Designing an antibody against the GIY-YIG domain of UvrC

The surface this antibody covers spans two helical stretches, a strand and nearby loops, and mixes hydrophobic side chains with lysines and glutamates. It belongs to the GIY-YIG domain of UvrABC system protein C from Desulfatibacillum aliphaticivorans.

Target sequence: NGPGVYLMKDESGEIIYVGKARSLKKRVSSYFLEKPNRDLKTGILVKKIASFDAILVTTEKEALILEANLIRKHKPRYNI

Starting antibody Fv: VH: QVQLQESGPGLVKPSQTLSLTCSFSGFSSSYGIVMAGWIRQPSGKGLEWLAYITLDDVKYYNPSLKSRLTISKDTSKNQVSLKITSVTAADTAVYFCARLRPYIFDYWGQGTLVTVSS VL: DIQMTQSTSSLSASVGDRVTITCRASQRISDYVAWYQQKPGKAVKLLIYYADNLRSGVPSRFSGSGSGTDYTLTISSLQQEDFATYFCQQGYRLPYTFGQGTKLEIK

Co-folded model of the target and the binder:
């Protein structure tokens, strides 16, 4: 799968994290890996994920721009 | 409303291949279900995880059955399938499909009974 | 494999009782524990995720606690609809494993 932006949602459907990826399917799947000994922030995020949405784009540059815009718009709890 | 529904043969003869299909609907995401897998429950016994498949088609199997299991998906049909080869009476169980969110199963189907008998 | 042991296979209780069901892991599992409710002919329901988080839509009389290897599910005031079988599950390492179940019956 191609580059894009993913939006992680909690139980209520609130967007709690926005990220970008060169390969959306691979990146989103990585949150489900069996090694939960991640850094503290990622470990907390993983416990809150209930669902996600994704937006495919054509280039990695487009993914970067879209990510920035969605972070600004939604101000997700787990983005800096 | 999120729903998962198992479909299976009901009865399978020993040594044959058991094929199961899970259909899912009601997910609001354009990618549908993030990951899905299969769990079974023999009569009067506990639950046993069998397999799950990732969005990028990486497959994970319970080692106790790994050589006999094949999981696959068809994203265009919102389906996940499981095959178990060379079945015996020990494979008689209710088979559930379930959505995996990180490390737990939050939506389950009602299950489908498969009986292995001659 | 990580074994999940529910020491009680069957438990009798009355409506209004406080009920505690325990689950022990064969090694530390860092709170990667879920609790499920199973009724005959119905889809299994997730109640508690990551040891102590109540799933949306589950009544507040359900709660989870524990750490390390020892985890509990508590029903603070048992209702008629709570008579079911309850399973714990570890999500720390593959293969994911479940406790044997505790059947909660009307006394």
């Amino acid at each position: 799968n191609g580059p894009g932006v993913y939006l992680m949602k909690d139980e209520s459907g609130e967007i709690i994290y926005v990220g970008k990826a060169r390969s959306l399917k691979k990146r989103v799947s990585s949150y489900f890996l069996e090694k939960p000994n991640r850094d503290l922030k990622t470990g907390i995020l993983v416990k809150k994920i209930a669902s996600f949405d994704a937006i495919l784009v054509t280039t990695e540059k487009e993914a970067l721009i879209l990510e920035a815009n969605l972070i600004r718009k939604h101000k997700p709890r787990y983005n800096i | 409303q999120v729903q998962l529904q198992e479909s299976g043969p009901g009865l399978v003869k020993p040594s044959q291949t058991l094929s199961l299909t899970c259909s899912f609907s009601g997910f609001s995401s354009s990618y549908g279900i993030v990951m899905a897998g299969w769990i079974r429950q023999p009569s009067g016994k506990g639950l046993e995880w069998l397999a799950y498949i990732t969005l990028d088609d990486v497959k994970y199997y319970n080692p106790s059955l790994k050589s006999r299991l094949t999981i696959s998906k068809d994203t265009s049909k919102n389906q996940v399938s499981l095959k178990i080869t060379s079945v015996t009476a020990a494979d008689t169980a209710v088979y559930f499909c379930a959505r995996l969110r990180p490390y737990i199963f939050d939506y389950w189907g009602q299950g489908t009974l498969v009986t292995v008998s001659s | 494999d990580i074994q999940m042991t529910q020491s009680t296979s069957s438990l009798s209780a009355s409506v209004g009782d406080r009920v505690t069901i325990t689950c022990r892991a064969s090694q530390r599992i860092s709170d990667y524990v879920a609790w499920y409710q199973q009724k005959p002919g119905k889809a299994v329901k997730l109640l508690i995720y990551y040891a102590d988080n109540l799933r949306s839509g589950v009544p507040s009389r359900f709660s989870g606690s524990g750490s390390g290897t020892d985890y509990t599910l508590t029903i603070s005031s048992l209702q008629q609809e709570d008579f079911a079988t309850y399973f714990c599950q570890q999500g720390y390492r593959l293969p994911y494993t479940f406790g044997q179940g505790t059947k909660l019956e009307i006394k």

All structures and binding effects here are computed rather than measured. Residues are numbered sequentially along each chain, not by an antibody scheme. Each trial alters the working design, meaning the best design so far.

Trial 1. Heavy-chain Thr54, in CDR-H2, rests against target Ser29. Would T54L make the predicted binding any different?

Result: Yes, predicted binding is stronger, and T54L is kept. Leu54 still meets target Ser29 and also reaches Phe32, while heavy-chain Asp56 gains contact with target Ser29. The longer hydrophobic side chain probably helps by covering the aromatic ring.

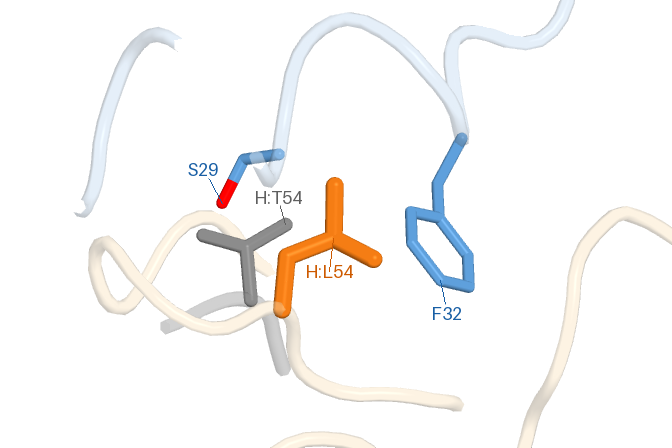
Heavy-chain T54L beside target Ser29 and Phe32, with the old side chain gray, the new one orange and target residues blue. Here and below, any dashes link polar atoms that lie close in one sampled model; the text counts only contacts that most of the models share.

Trial 2. Heavy-chain Ser30 has no steady target contact, and light-chain Arg93 only grazes target Glu34. Does heavy-chain S30T with light-chain R93T improve predicted binding?

Result: No, it makes predicted binding worse, and the pair is dropped. Thr30 hydrogen-bonds to the backbone of target Ala54, and Thr93 to target Lys35. However, heavy-chain Tyr103 loses contacts with target Leu33 and Val46, which may outweigh those gains.

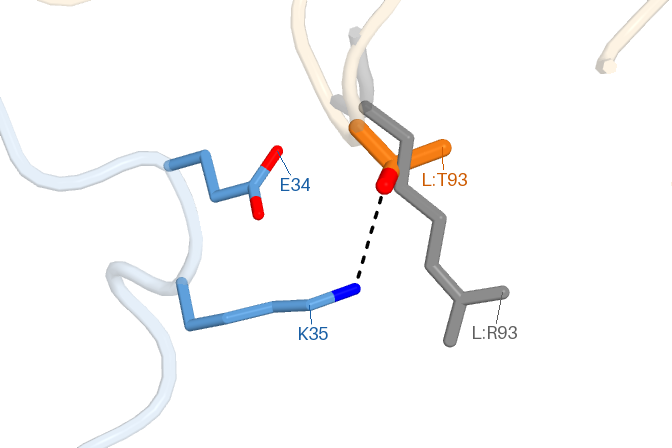
Light-chain R93T with target Glu34 and Lys35.

Trial 3. Heavy-chain Leu54 touches target Ser29 and Phe32, and heavy-chain Pro102, in CDR-H3, sits against target Phe32, Val46 and Ile49. Which is predicted to bind more strongly, L54V with P102F or the working design?

Result: The working design stays, with far stronger predicted binding. The variant cannot be placed reliably on the target. Phenylalanine may crowd the proline's site, or valine may fall short of target Phe32, but the effects cannot be separated.

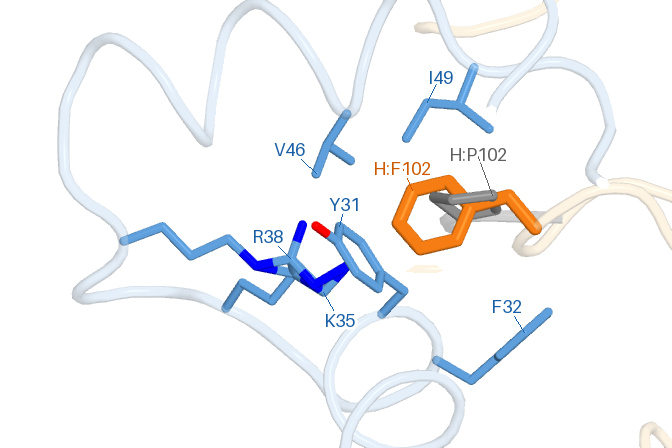
Heavy-chain P102F with target residues including Phe32, Val46 and Ile49.

Trial 4. In CDR-H1, heavy-chain Tyr31 lies along target Phe52, Asp53 and Ala54, while heavy-chain Ser30 has no steady partner. Light-chain Arg93 grazes target Glu34. Could heavy-chain S30T and Y31L with light-chain R93T boost predicted affinity?

Result: Yes, predicted affinity rises, and all three changes carry forward. The new residues make only faint contacts: Thr30 with target Ser51, Leu31 with target Ser51 and Phe52, and Thr93 with target Glu34. Since the threonines alone lose in trial 2, Y31L makes the difference here, though the contacts do not explain why.

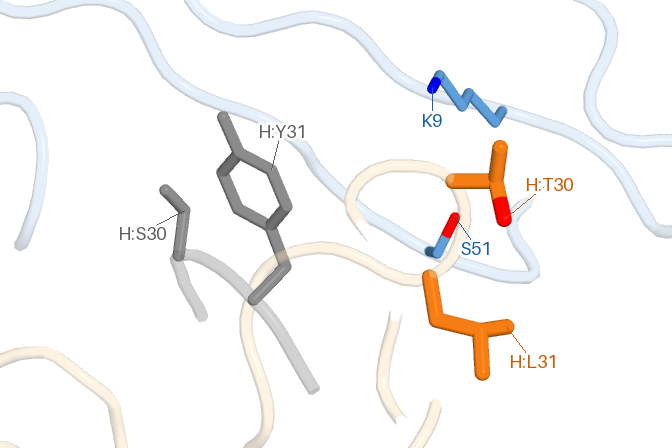
Heavy-chain Y31L and S30T near target Lys9 and Ser51, with the old binder laid onto the new pose.

Trial 5. Heavy-chain Leu55 lies against target Lys25 and Val28, and its backbone hydrogen-bonds to target Ser29. Light-chain Thr93 brushes target Glu34. What does heavy-chain L55Y with light-chain T93Y do to predicted binding?

Result: It weakens predicted binding, and neither change is kept. Tyr55 preserves the leucine's contacts, and Tyr93 adds a hydrogen bond to target Lys35, so the contacts offer no clear cause.

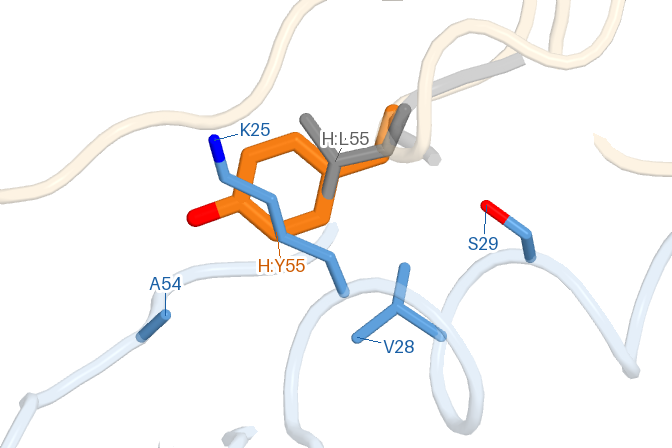
Heavy-chain L55Y with target Lys25, Val28, Ser29 and Ala54.

Trial 6. Heavy-chain Leu55 meets target Lys25, Val28 and Ser29, and heavy-chain Pro102 meets target Phe32, Val46 and Ile49. Would L55E with P102I alter the modelled binding?

Result: Yes, modelled binding is far weaker, and both are discarded. No dependable bound arrangement emerges. A charge beside target Val28 could be costly, as could losing the proline's restraint on its loop.

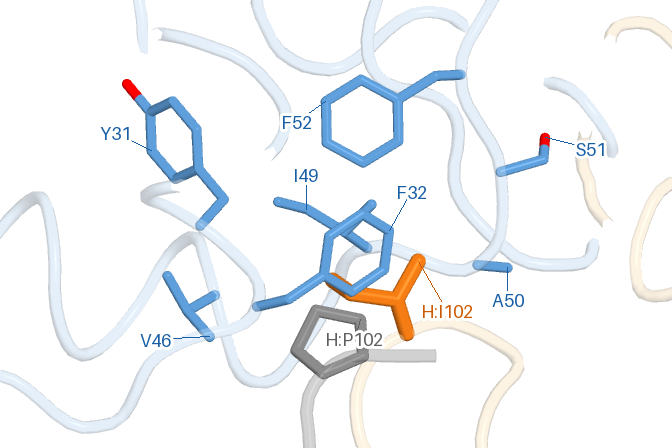
Heavy-chain P102I with target residues including Phe32, Val46 and Ile49.

Trial 7. Light-chain Leu94, in CDR-L3, leans on target Glu34. Does L94K improve predicted binding?

Result: No, the prediction is roughly neutral, and leucine stays. Lys94 forms a salt bridge with target Glu34, but such a pair may only repay the cost of drawing both charges away from water.

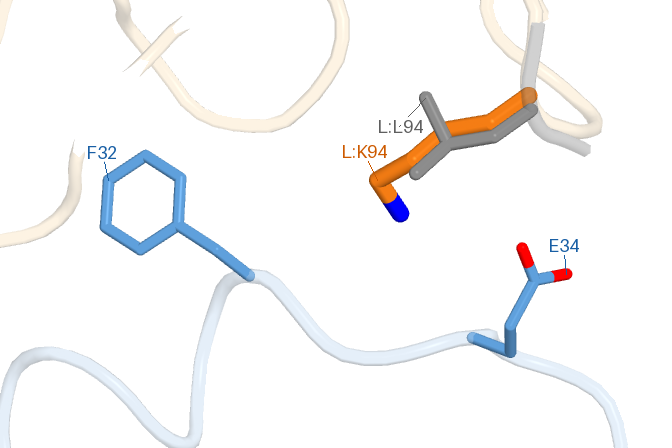
Light-chain L94K with target Phe32 and Glu34.

Trial 8. Heavy-chain Arg99, in CDR-H3, hydrogen-bonds to the backbone of target Ala50. Which has the stronger computed binding, R99F or the working design?

Result: The working design is computed to bind more strongly, so arginine remains. Phe99 hardly reaches target Ala50, and its ring cannot replace the hydrogen bond, which probably explains the loss.

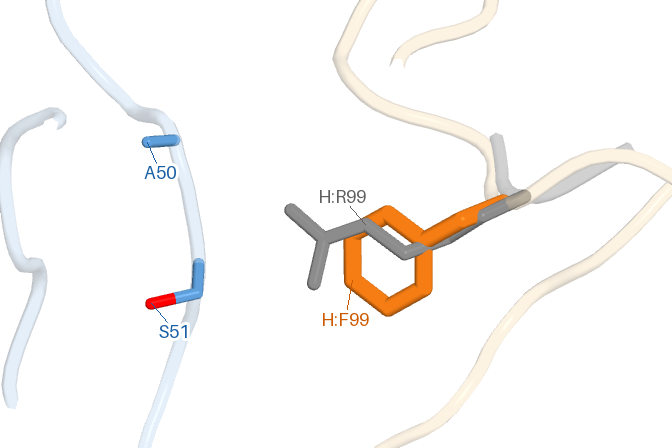
Heavy-chain R99F with target Ala50 and Ser51.

Trial 9. Heavy-chain Met35, in CDR-H1, presses on target Phe32. Could M35A boost predicted affinity?

Result: Yes, a slight gain is predicted, and M35A is adopted. Ala35 still touches target Phe32, while heavy-chain Ser29 and Thr30 gain hydrogen bonds along the target strand from Phe52 to Ala54. The smaller side chain may let the loop settle against that strand.

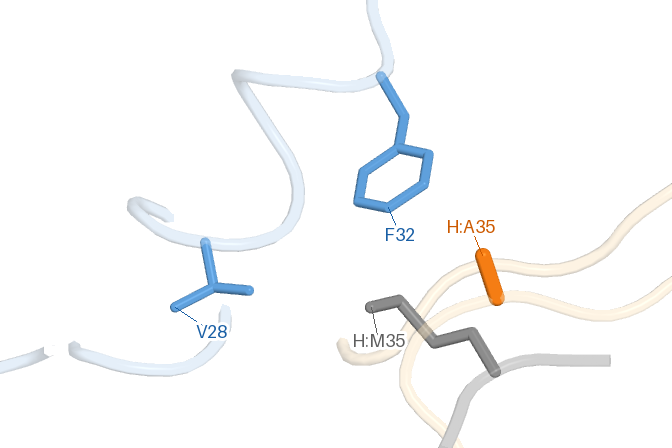
Heavy-chain M35A with target Val28 and Phe32.

Trial 10. Heavy-chain Asp56 nestles against target Lys25 and Lys26 and hydrogen-bonds to target Ser29. What does D56E do to modelled binding?

Result: It weakens modelled binding, so aspartate stays. Glu56 keeps target Lys25 and bonds to target Asn1, but gives up Lys26 and Ser29. The charge is unchanged, suggesting that the extra length spoils the fit against this helix.

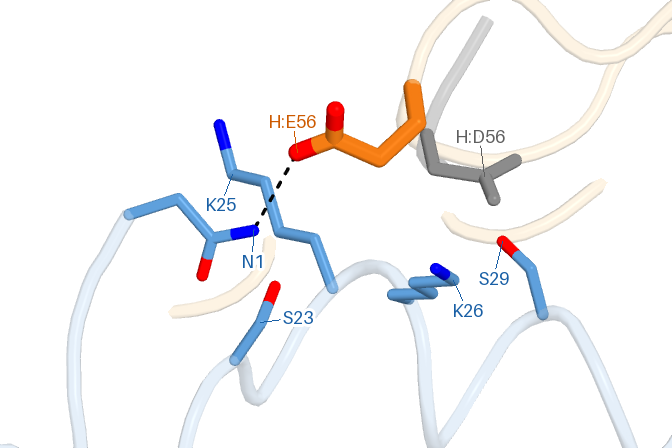
Heavy-chain D56E with target residues including Asn1, Lys25, Lys26 and Ser29.

Trial 11. Heavy-chain Leu55 covers target Lys25 and Val28, with its backbone bonded to target Ser29. Would L55D make any difference to predicted binding?

Result: Yes, predicted binding is far weaker, and leucine is retained. Asp55 touches target Lys25 but loses Val28 and the bond to Ser29. Despite the nearby positive charge, this site seems to favor a hydrophobic partner for the valine and the lysine's carbon stem. That also fits the outcome with L55E in trial 6.

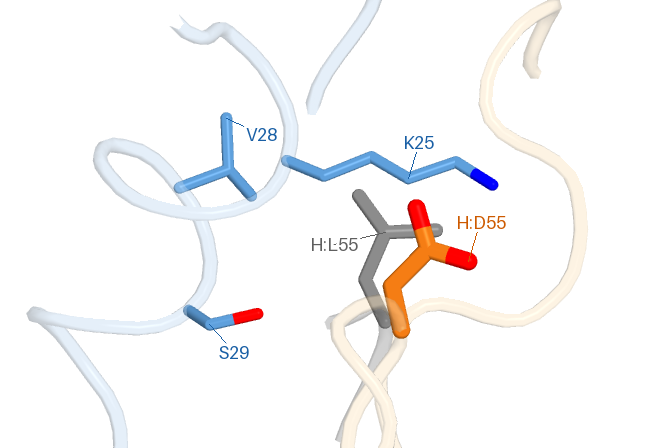
Heavy-chain L55D with target Lys25, Val28 and Ser29.

Trial 12. Heavy-chain Tyr60 contacts target Glu34, and heavy-chain Tyr103 lies against target Pro36 and Val46. Does Y60F with Y103R improve predicted binding?

Result: Yes, predicted binding improves, and both join the working design. Phe60 rests on target Leu33, Arg103 only skims target Glu34, and light-chain Thr93 and Leu94 gain hydrogen bonds to that glutamate. The target loop may be better accommodated, but neither change can take the credit alone.

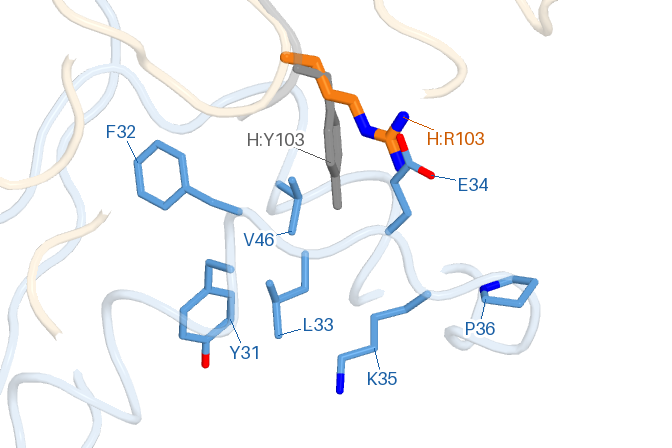
Heavy-chain Y103R with target residues including Glu34, Pro36 and Val46.

Trial 13. Heavy-chain Ser29 bonds to the backbone of target Phe52, and heavy-chain Leu31 now covers target Val28 and Phe52 through Ala54. Light-chain Tyr92 grazes target Glu34. How does heavy-chain S29N and L31F with light-chain Y92N rank against the working design?

Result: The working design is predicted to bind more strongly and stands. Asn29 keeps the backbone bond, and Asn92 remains marginal. Phe31 gains target Leu24 but leaves Phe52 and Asp53, and light-chain Thr93 loses its bond to target Glu34. Either loss might contribute.

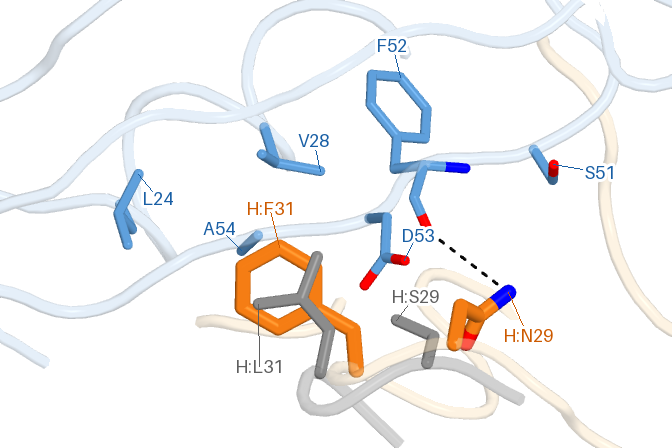
Heavy-chain L31F and S29N with target residues including Leu24, Val28, Phe52 and Asp53.

Trial 14. Light-chain Ser56 bonds through its backbone to target Glu11, and light-chain Thr93 hydrogen-bonds to target Glu34. Could S56H with T93A boost predicted affinity?

Result: No, predicted affinity stays about level, and neither is adopted. Both bonds fade to glancing contacts, while light-chain Ser30 and Asn53 gain bonds to target Lys47 and Lys48, respectively. The lost bonds may matter little, or the new ones may compensate.

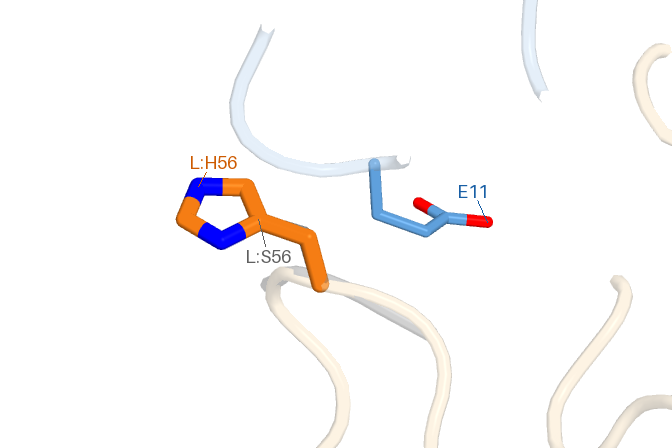
Light-chain S56H with target Glu11.

Trial 15. Heavy-chain Arg101 forms a salt bridge with target Glu11, bonds to the backbone of target Ile49 and touches Ala50. Heavy-chain Leu31 covers target Val28 and the strand, and light-chain Ser30 brushes target Lys47. What do heavy-chain L31M and R101V with light-chain S30E do to predicted binding?

Result: They greatly weaken predicted binding and are dropped. Met31 and Glu30 keep their predecessors' contacts, but Val101 retains only target Ala50, and heavy-chain Leu55 loses target Val28 and Ser29. Losing the arginine's polar contacts is a plausible cause, though R101V is not tested alone.

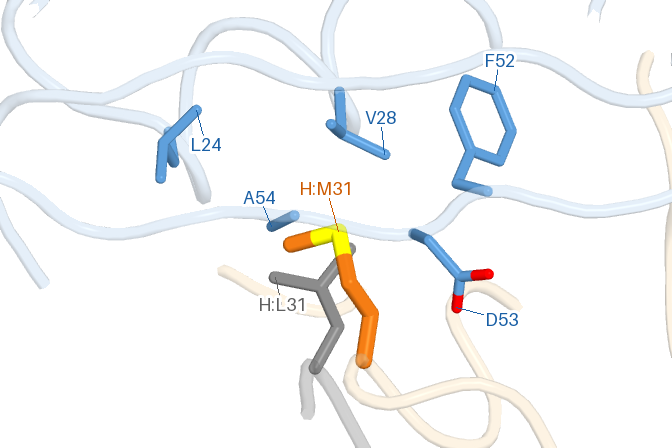
Heavy-chain L31M with target Leu24, Val28, Phe52, Asp53 and Ala54.

Trial 16. Light-chain Arg55 skims target Glu11, while the backbones of light-chain Ser56 and Leu94 bond to target Glu11 and Glu34, respectively. Would R55K, S56Y and L94R together alter computed binding?

Result: No, computed binding is essentially the same, and the working design stays. Lys55 and Arg94 form salt bridges with target Glu11 and Glu34, and Tyr56 leans on Glu11. As in trial 7, competition from water may cancel the benefit.

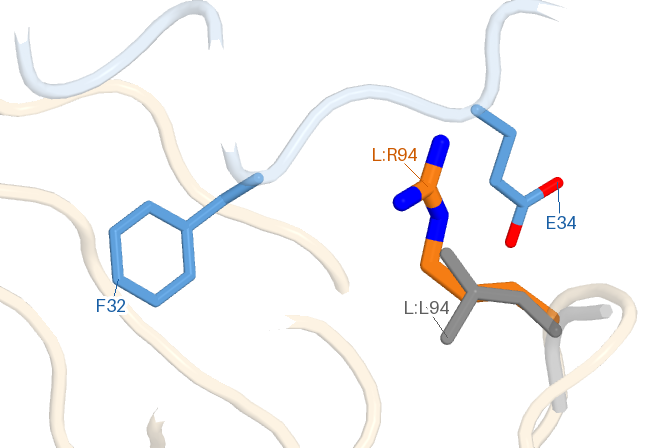
Light-chain L94R with target Phe32 and Glu34.

Trial 17. Heavy-chain Thr30 bonds to the backbone of target Ala54, and heavy-chain Val34 and Ala35 both touch target Phe32. Does T30S with V34P and A35P improve predicted binding?

Result: No, the prediction is roughly neutral, and none is kept. Ser30 preserves the hydrogen bond, Pro34 loses steady contact, and Pro35 touches target Phe32 and Phe52. The gains and losses may balance.

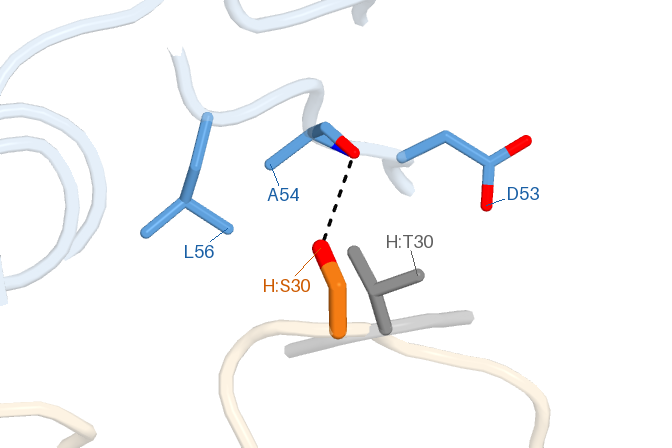
Heavy-chain T30S with target Asp53, Ala54 and Leu56.

The best design overall comes from trial 12 and is predicted to bind far more strongly than the start, with a confidently modelled interface. It carries heavy-chain S30T, Y31L, M35A, T54L, Y60F and Y103R, plus light-chain R93T.

Final sequence: VH: QVQLQESGPGLVKPSQTLSLTCSFSGFSSTLGIVAAGWIRQPSGKGLEWLAYILLDDVKFYNPSLKSRLTISKDTSKNQVSLKITSVTAADTAVYFCARLRPRIFDYWGQGTLVTVSS VL: DIQMTQSTSSLSASVGDRVTITCRASQRISDYVAWYQQKPGKAVKLLIYYADNLRSGVPSRFSGSGSGTDYTLTISSLQQEDFATYFCQQGYTLPYTFGQGTKLEIK

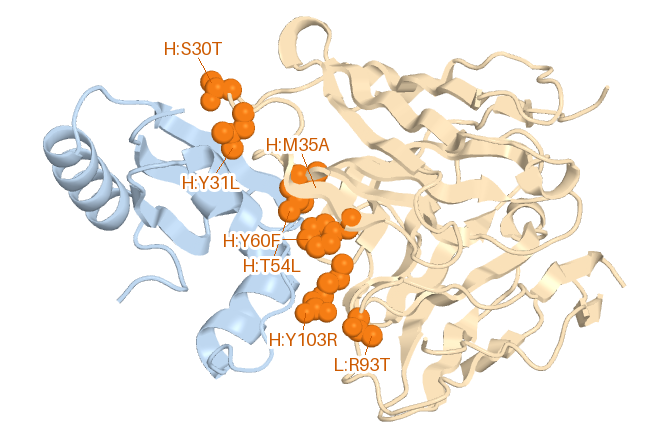
The final complex, with the target pale blue, the binder pale orange and side chains that differ from the start as orange spheres.

The predictions favor a binder whose heavy chain covers target Val28 and Phe32 with small or medium hydrophobic side chains: leucines at heavy-chain 31, 54 and 55 and, by a slight margin over methionine, alanine at 35. Heavy-chain Pro102 completes this patch, and both variants replacing it fare far worse, although each carries another change. Heavy-chain Phe60 and Arg103 are favored as a pair beside target Leu33 and Glu34.

Around that patch, the predictions favor well-placed polar groups. Heavy-chain Asp56 has the length to meet target Ser29, heavy-chain Arg99 and Arg101 reach the target backbone, and Arg101 also pairs with target Glu11. Small hydroxyl side chains at heavy-chain 29 and 30 bond to the target strand.

Extra light-chain salt bridges to target Glu11 or Glu34 bring no predicted gain. The predictions argue against an acid at heavy-chain 55, a longer acid at heavy-chain 56, and hydrophobic replacements for heavy-chain Arg99 or, less certainly, Arg101.